# Changing an antibody Fv at its interface with human PPT2

The starting design was an antibody Fv that sat against human lysosomal thioesterase PPT2 mainly through heavy CDR2 and CDR3, with smaller contributions from light CDR1 and CDR3.

Target sequence: SYKPVIVVHGLFDSSYSFRHLLEYINETHPGTVVTVLDLFDGRESLRPLWEQVQGFREAVVPIMAKAPQGVHLICYSQGGLVCRALLSVMDDHNVDSFISLSSPQMGQYGDTDYLKWLFPTSMRSNLYRICYSPWGQEFSICNYWHDPHHDDLYLNASSFLALINGERDHPNATVWRKNFLRVGHLVLIGGPDDGVITPWQSSFFGFYDANETVLEMEEQLVYLRDSFGLKTLLARGAIVRCPMAGISHTAWHSNRTLYETCIEPWLS

Starting Fv: VH: QVQLVQSGAEVKKPGSSVKVSCKASGGTFSDYAISWVRQAPGQGLEYLGYIIPIFGTANYNEKFKGRVTITADKSTSTAYMELSSLRSEDTAVYYCARGDLYDSYGYFDLWGQGTMVTVSS VL: DVVMTQSPLSLPVTLGQPASISCRSSQSLVYSDGNTYLNWFQQRPGQSPRRLIYKVSNRDSGVPDRFSGSGSGTDFTLKISRVEAEDVGVYYCMQGTHWPYTFGQGTKLEIK

In silico complex, binder last:
């Protein structure tokens, strides 16, 4: 039989968004128990990410306990950050495949169609002022806002991303790295036509330097220092990169070719 | 001159609800966080919650969970606080206050004039 | 919730004399960015509160230089070097570091 699959949704999202993904899994892996977690829906997805991590942790514990052979995670958009933190804080997780579906793993910066819809014009150039404040850090978007032109503010004020990336000293960093490294495979999915994740290479742990030039994962300090285990995972052959063009942000979980190419092979 | 102008005094029965408005002038509304604070007669200040209008959502004090709703209308530069299931202990002056998101964090540099809400049978 | 404790709660002062108000928090108010979000407000009789001091020691625009704030961590002080008649009112400390943000009980300053 196949390992159970746990699905974690993104910003302004809900479990209904994954109905096509559920169909694809049922067709290719009949009998698989799939749980789409129904937590922090809609506007509740703006709650602080650490609060979301705690809530999702409580939900996954009984599922993992019933599946001692392991589980798989499929985590979409903002949900990929929740899942990565979850894997860091759980010393007893049994996740085989962590599938990160177009997630802003190194953060978010700049104009995107999705952020323009959420944030009217004129505020984009000033989001760092809002996000790197106690008021802003109470909202999930700001927990992973990463302004490459104000890196000192990011490093000091980020209550989430700078910590789980090991970019700021934390007493739990060594334990978090150890826990994350328990994962069997890290499957990174994303693409240039996403339209929301900016830069889209954030889904592959790439990000802007101070000149807004994208540095790939292997050029990032967090990789070079192996702050949370990326270099170790790559050396093990545990990182799978699956870029795909032509897919918009809301279509990742409803594209059959994407599923067959990037997701299906990892649902043992 | 920059002002926060609140709606007028209200007298309400227990179990009903009240909605207080707070209209801002000067600068853009999206440059500010809008907070709601109350003061019962002869008592100190108590924080209800705040909204950052550009996020379109609010953060609430757990004490008022389920009873308070804070919203904002960016087109009219007006914030609203609605308190439901009113009790006599909700009798207070309700203030809105703003904090400049660019230069001040969590600070209330300007306060509204206050709205007296009286809850009596 | 962070408890903010002010002392004294009532402060009669002779005109021209100094006044000092203490505020203590139940937790450190130092935020992860290194700033301390401790504020002081003045509420004159019949008026809305007015911000005096932000981030421990910074006077707001238009606040007389006889007002000063100091302190660190959990212990903070507002001082008025020479009390004037217009200083009558209630003074509140407030923390903006830990949600939910909380106020002290208030200190009523009166002229003897």
């Amino acid at each position: 039989s196949y390992k159970p699959v746990i699905v974690v949704h993104g910003l302004f999202d809900s479990s209904y968004s994954f109905r096509h993904l559920l169909e694809y899994i049922n067709e290719t892996h009949p009998g698989t128990v799939v749980t789409v977690l129904d937590l922090f829906d809609g506007r509740e997805s703006l709650r602080p990410l650490w609060e979301q991590v705690q809530g999702f942790r409580e939900a996954v514990v009984p599922i993992m306990a019933k599946a001692p052979q392991g589980v798989h995670l499929i985590c979409y958009s903002q949900g990929g950050l929740v899942c990565r933190a979850l894997l860091s804080v759980m010393d007893d997780h049994n996740v085989d495949s962590f599938i990160s579906l177009s997630s802003p793993q190194m953060g978010q910066y700049g104009d995107t169609d999705y952020l323009k819809w959420l944030f009217p014009t004129s505020m984009r150039s000033n989001l760092y002022r809002i996000c790197y404040s106690p008021w802003g850090q109470e909202f999930s978007i700001c927990n992973y806002w990463h302004d490459p032109h104000h890196d000192d503010l990011y490093l000091n004020a980020s209550s989430f991303l700078a910590l789980i990336n090991g970019e700021r000293d934390h007493p739990n960093a060594t334990v978090w790295r150890k826990n994350f490294l328990r994962v069997g495979h890290l499957v990174l999915i994303g693409g240039p036509d996403d339209g929301v994740i900016t830069p889209w290479q954030s889904s592959f742990f790439g990000f802007y330097d101070a000149n807004e030039t994208v540095l790939e994962m292997e050029e990032q300090l967090v990789y070079l220092r192996d702050s949370f285990g990326l270099k170790t995972l790559l050396a093990r052959g545990a990182i799978v990169r699956c870029p795909m063009a032509g897919i918009s942000h809301t279509a990742w979980h409803s594209n059959r070719t994407l599923y067959e190419t990037c997701i299906e092979p990892w649902l043992s | 001159q920059v002002q926060l102008v609140q709606s007028g005094a209200e007298v309400k029965k227990p179990g009903s609800s009240v909605k207080v408005s707070c209209k801002a002038s000067g600068g853009t509304f999206s440059d500010y966080a809008i907070s709601w604070v109350r003061q019962a007669p002869g008592q100190g200040l108590e924080y209800l919650g705040y909204i950052i209008p550009i996020f379109g959502t609010a953060n609430y004090n757990e004490k008022f969970k389920g009873r308070v709703t804070i919203t904002a209308d960016k087109s009219t530069s007006t914030a609203y606080m609605e308190l439901s299931s009113l009790r006599s202990e909700d009798t207070a002056v309700y203030y809105c206050a703003r904090g400049d998101l660019y230069d001040s964090y969590g600070y209330f540099d300007l306060w509204g004039q206050g709205t007296m809400v009286t809850v009596s049978s | 919730d962070v408890v903010m404790t002010q002392s004294p709660l009532s402060l009669p002062v002779t005109l021209g004399q100094p006044a000092s108000i203490s505020c203590r928090s139940s937790q450190s108010l130092v935020y992860s960015d290194g700033n301390t979000y401790l504020n002081w407000f003045q509420q004159r009789p019949g008026q809305s509160p007015r911000r005096l001091i932000y981030k421990v020691s910074n006077r707001d625009s238009g606040v007389p230089d006889r007002f000063s704030g100091s302190g660190s961590g959990t212990d903070f002080t507002l001082k008025i070097s020479r009390v004037e008649a217009e200083d009558v009112g209630v003074y509140y400390c407030m923390q903006g570091t830990h949600w939910p943000y909380t106020f002290g009980q208030g200190t009523k300053l009166e002229i003897k």

Heavy Y50, I52, I54 and F55 covered a hydrophobic patch formed by PPT2 F119, I130, W135 and F139, while the light chain met PPT2 P134, W135 and E138. Numbering is sequential along each chain. Antibody residues are marked heavy or light, and unmarked residues belong to PPT2. All structures and binding effects here were computed, not measured.

## Heavy F55I/G99L

Heavy F55I/G99L was predicted to preserve affinity. Heavy I55 gave up the phenylalanine's contacts with F119, I130, F139 and C142 for L46, while heavy L99 packed against W135, which glycine had only grazed. A loss and a gain may have cancelled. The starting design remained the reference, the best design so far.

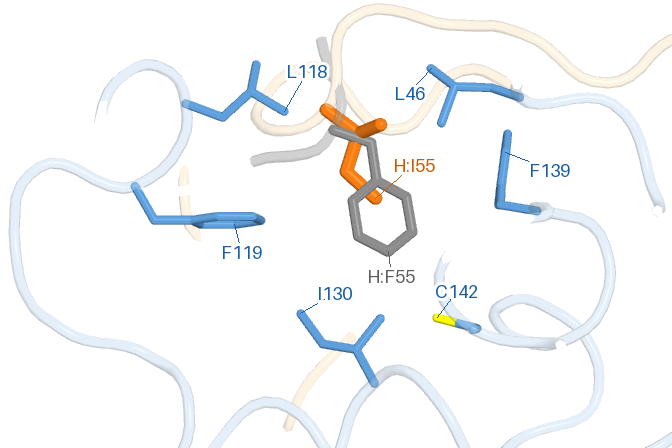
Heavy F55I near L46, F119, I130 and F139, with the old side chain gray, the new one orange and target residues blue. These views use one predicted model apiece and draw its polar contacts as dashes; the text counts only contacts that most of the models share.

## Heavy L101Y/Y102G

The heavy L101Y/Y102G mutant gained predicted affinity and became the reference. In CDR3, heavy Y101 lay against R129 and I130, where leucine had met I130 and W135. Heavy G102 shed the tyrosine's packing with M123, N126 and R129. An aromatic ring may be better placed at the first position, although neither change was isolated.

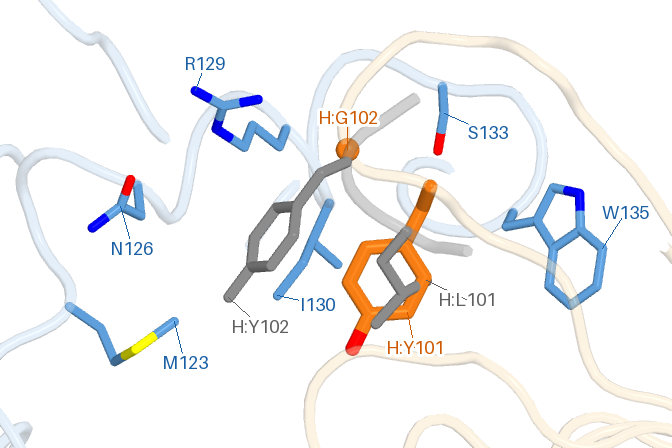
Heavy L101Y/Y102G with M123, N126, R129, I130 and W135.

## Heavy I54L and light Y31T/Y37T/W99Y

Computationally, heavy I54L with light Y31T/Y37T/W99Y bound far less favorably than the reference and was dropped. Heavy I54 had contacted F119 and I130, both light tyrosines P134, and light W99 E138. The mutant could not be placed reliably, so lost aromatic packing around P134 is only a possible explanation.

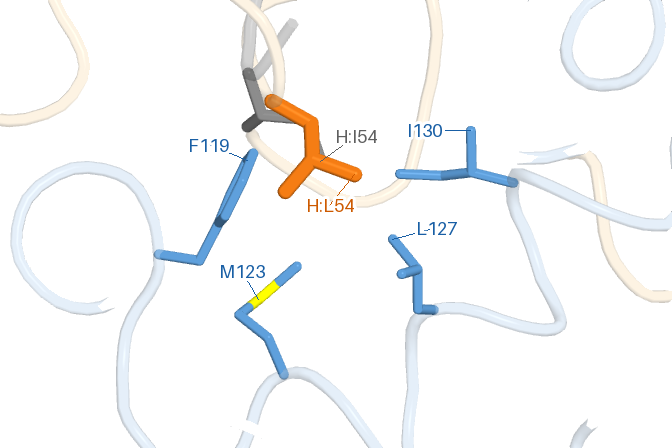
Heavy I54L with F119, M123, L127 and I130.

## Heavy G99V/S104Y/Y105E/Y107A/L110I

Heavy G99V/S104Y/Y105E/Y107A/L110I was predicted to enhance affinity slightly and became the reference. Heavy V99 and Y104 both packed against W135, where their small predecessors had offered little or nothing. The other three positions made no lasting contact before or after. Fuller burial of the indole plausibly helped, but no single change can take the credit.

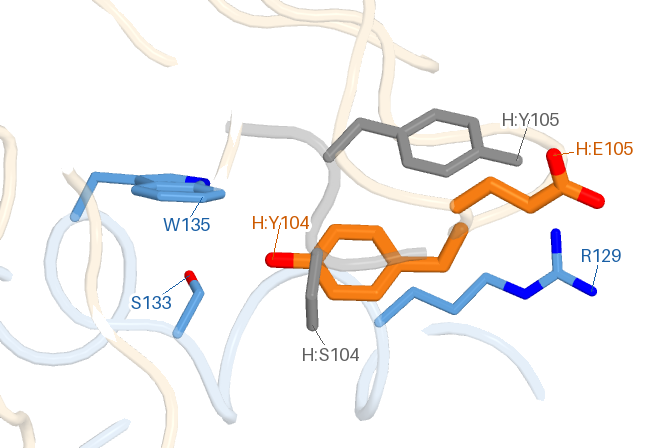
Heavy S104Y/Y105E near R129, S133 and W135, with the old binder overlaid on the new pose.

## Heavy F55Q/G56W/A58V/N59I

The heavy F55Q/G56W/A58V/N59I mutant lost a great deal of predicted affinity and was discarded. Heavy F55 had occupied the hydrophobic patch, heavy G56 and A58 had brushed R43 and F139 respectively, and heavy N59 had hydrogen-bonded to E138. No dependable pose emerged. Putting an amide in the patch, or bulk in place of glycine, could have disrupted CDR2.

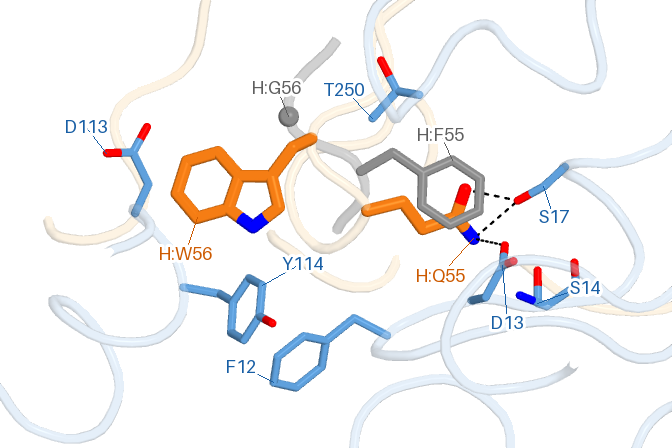
Heavy F55Q/G56W near F12, D13, D113 and Y114, with the old binder overlaid on the new pose.

## Heavy D31S/G106S/A107P/I110Y

In the model, heavy D31S/G106S/A107P/I110Y bound slightly more favorably than the reference and replaced it. Heavy S31, in CDR1, came just within reach of I130, and heavy S106 and P107 skimmed W135. Heavy Y110, like all four old residues, made no stable contact. Such marginal contacts do not explain the gain.

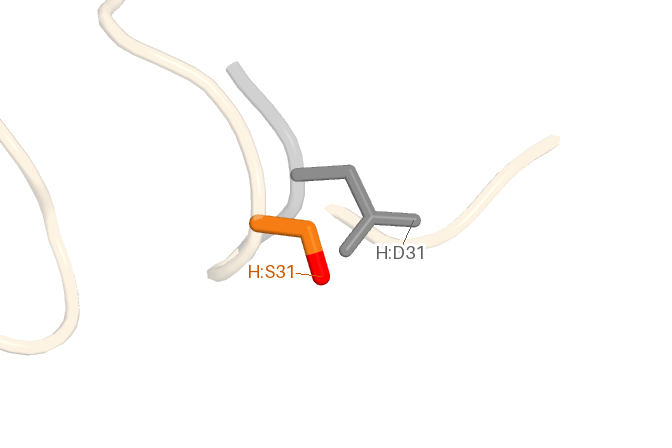
Heavy D31S, with no target residue close enough to draw.

## Heavy T57W

Heavy T57W was predicted to lower affinity sharply and was rejected. The tryptophan kept threonine's contacts with L46 and F139, added Y114 and I141, and hydrogen-bonded to Y114. However, nearby heavy F55 lost I130, F139 and I141. The large ring apparently won its contacts by displacing a neighbor from the hydrophobic patch.

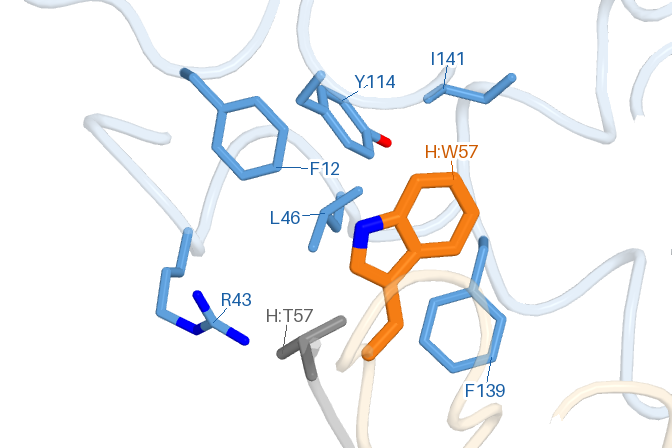
Heavy T57W with L46, Y114, F139 and I141.

## Heavy G102E/S106Y and light Y101R

The mutant combining heavy G102E/S106Y with light Y101R kept its predicted affinity, leaving the reference unchanged. Heavy E102 packed against R129, and heavy Y106 had no steady partner. Light R101 traded a hydrogen bond to the W135 backbone for a salt bridge with E138. Losses in heavy CDR2, including its hydrogen bond to R43, may have offset these additions.

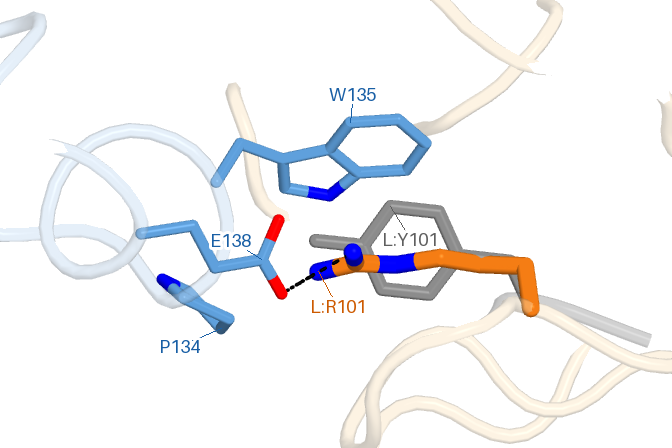
Light Y101R with P134, W135 and E138.

## Heavy D103E/E105W/P107G

Computationally, heavy D103E/E105W/P107G bound less favorably than the reference and was set aside. Heavy W105 spread across Y128, R129, I130, Y132, S133 and W135, a surface the glutamate had hardly reached, while heavy E103 and G107 were peripheral. Heavy F55 lost I130, and heavy G56 its bond to R43. That disturbance, or greater loop flexibility without proline, may have outweighed the new packing.

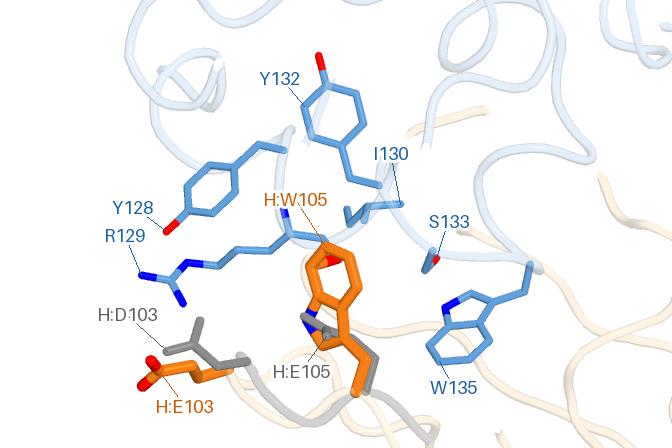
Heavy D103E/E105W with Y128, R129, Y132 and W135.

## Heavy Y101F

Heavy Y101F was predicted to enhance affinity and became the reference. The ring still packed against R129, I130 and W135, but its neighbors gained contacts. The heavy G102 backbone hydrogen-bonded to R129, and heavy Y104 bonded to the Y132 backbone and reached L153. Removing the hydroxyl probably suited this largely nonpolar site and let CDR3 settle better.

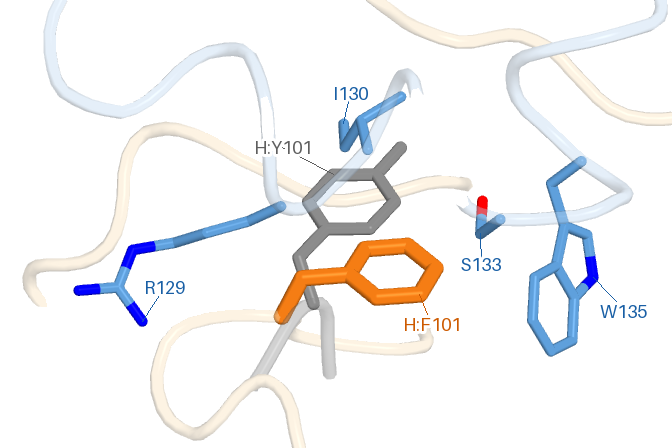
Heavy Y101F with R129, I130, S133 and W135.

## Heavy S106Y and light Y31W

The mutant carrying heavy S106Y and light Y31W retained its modelled affinity, so the reference stood. Heavy Y106 made new contacts with S133 and W135, and light W31 extended beyond P134 to Y132, S133, Q137 and A157. Meanwhile, heavy Y104 lost R129, L153 and its bond to Y132, suggesting that the rings competed for one stretch of surface.

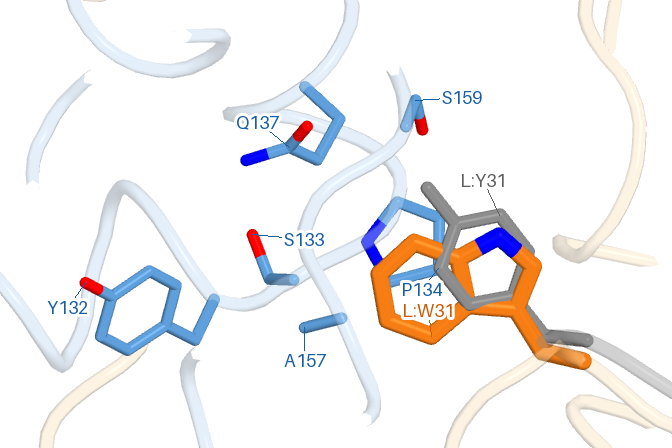
Light Y31W with Y132, P134, Q137 and A157.

## Heavy T57M/G102Y

In the model, heavy T57M/G102Y bound less favorably than the reference and was not kept. Heavy M57 added R43 to threonine's contacts, while heavy Y102 replaced a backbone hydrogen bond to R129 with packing. Heavy I54 lost F119, and heavy F55 lost L127. Extra bulk at either position could have been responsible, consistent with the earlier mutants.

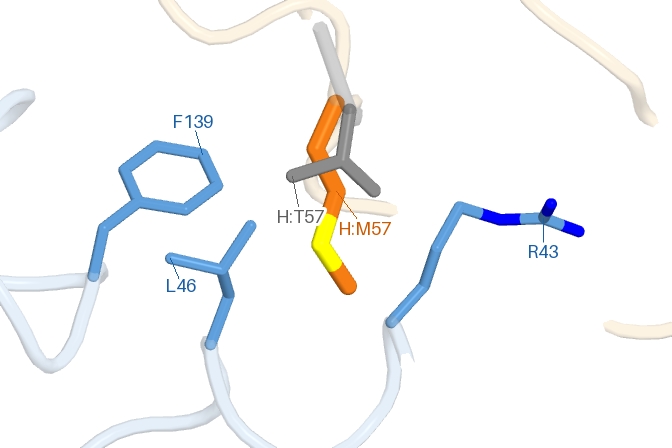
Heavy T57M with R43, L46 and F139.

## Heavy S106Y

Heavy S106Y alone was predicted to preserve affinity and was not carried forward. Unlike serine, the tyrosine lay against S133, P134 and W135. Hydrogen bonds from heavy Y104 to Y132 and from heavy N59 to R47 disappeared, so the change seemed to exchange one set of interactions for another.

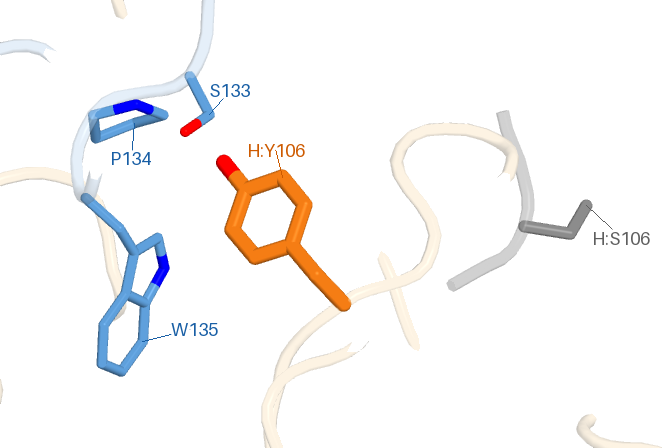
Heavy S106Y near S133, P134 and W135, with the old binder overlaid on the new pose.

## Light S32R

The light S32R mutant held its predicted affinity without displacing the reference. Serine had only brushed N156, A157 and R168. Arginine packed against N156, A157 and S159 but brought its positive charge near R168, and light D33 lost its backbone hydrogen bond with N156. Those costs may have balanced the added packing.

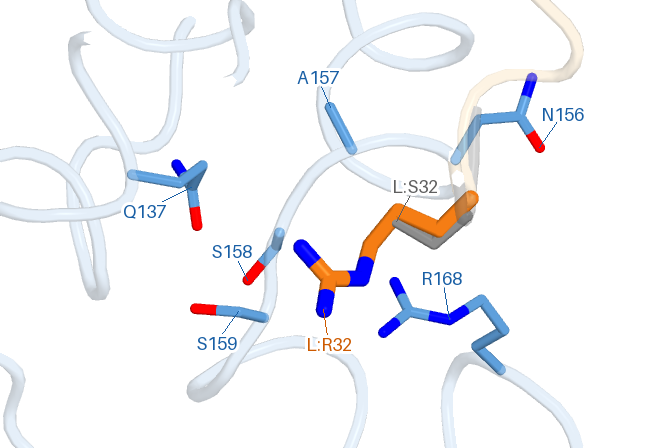
Light S32R with N156, A157, S159 and R168.

## Heavy G102E and light S32R/Y101R

Computationally, heavy G102E with light S32R/Y101R bound comparably to the reference, which was retained. Light R101 stayed on W135 and added a salt bridge with E138 and a hydrogen bond to the P134 backbone. Light R32 again sat near R168, heavy E102 lost glycine's backbone bond to R129, and heavy Y104 lost its bond to Y132. Gains and losses apparently evened out.

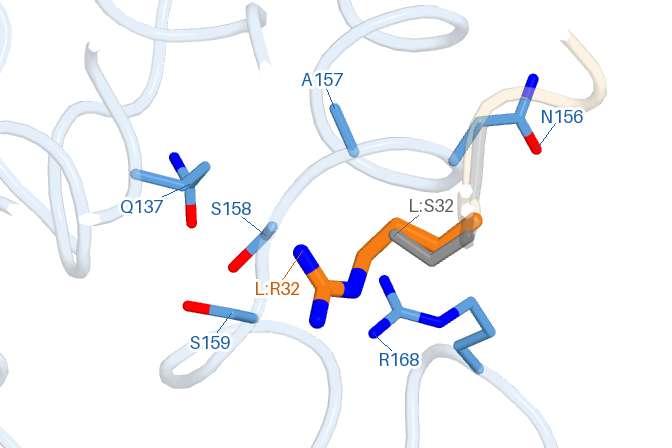
Light S32R in the combined mutant, with N156, A157, S159 and R168.

## The final design and what PPT2 favors

The best design was the reference established by heavy Y101F, with a confidently modelled interface and far better predicted binding than the start. It carried heavy D31S/G99V/L101F/Y102G/S104Y/Y105E/G106S/Y107P/L110Y and an unchanged light chain.

Final Fv: VH: QVQLVQSGAEVKKPGSSVKVSCKASGGTFSSYAISWVRQAPGQGLEYLGYIIPIFGTANYNEKFKGRVTITADKSTSTAYMELSSLRSEDTAVYYCARVDFGDYESPFDYWGQGTMVTVSS VL: DVVMTQSPLSLPVTLGQPASISCRSSQSLVYSDGNTYLNWFQQRPGQSPRRLIYKVSNRDSGVPDRFSGSGSGTDFTLKISRVEAEDVGVYYCMQGTHWPYTFGQGTKLEIK

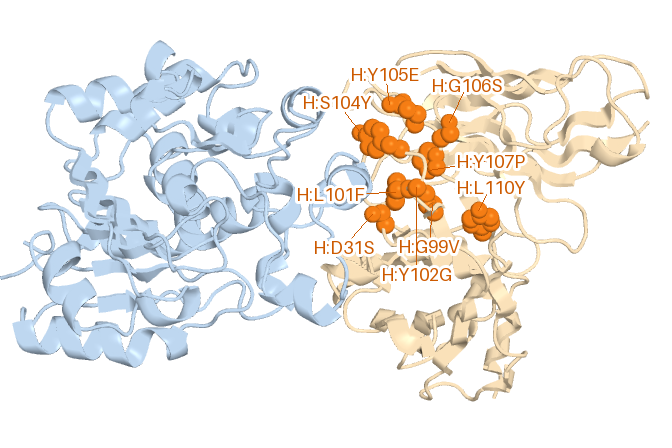
The final complex, with PPT2 pale blue, the Fv pale orange and side chains that differ from the start as orange spheres.

The predictions favored a hydrophobic heavy CDR2, with heavy Y50, I52, I54 and F55 covering the patch around F119, I130 and F139, and small residues at heavy 56 and 57 beside R43 and L46. In CDR3, they preferred phenylalanine over tyrosine at heavy 101. Heavy G102 and Y104 supplied hydrogen bonds to R129 and Y132, though neither was tested alone. Light Y31, Y37, W99 and Y101 provided aromatic cover for P134, W135 and E138.

The clearest thing to avoid was bulk at heavy 57. Broad replacement of heavy CDR2 or the light-chain aromatics also featured in mutants with much weaker predicted binding. Extra rings and salt bridges brought no computed benefit when established CDR2 or CDR3 contacts were lost in exchange.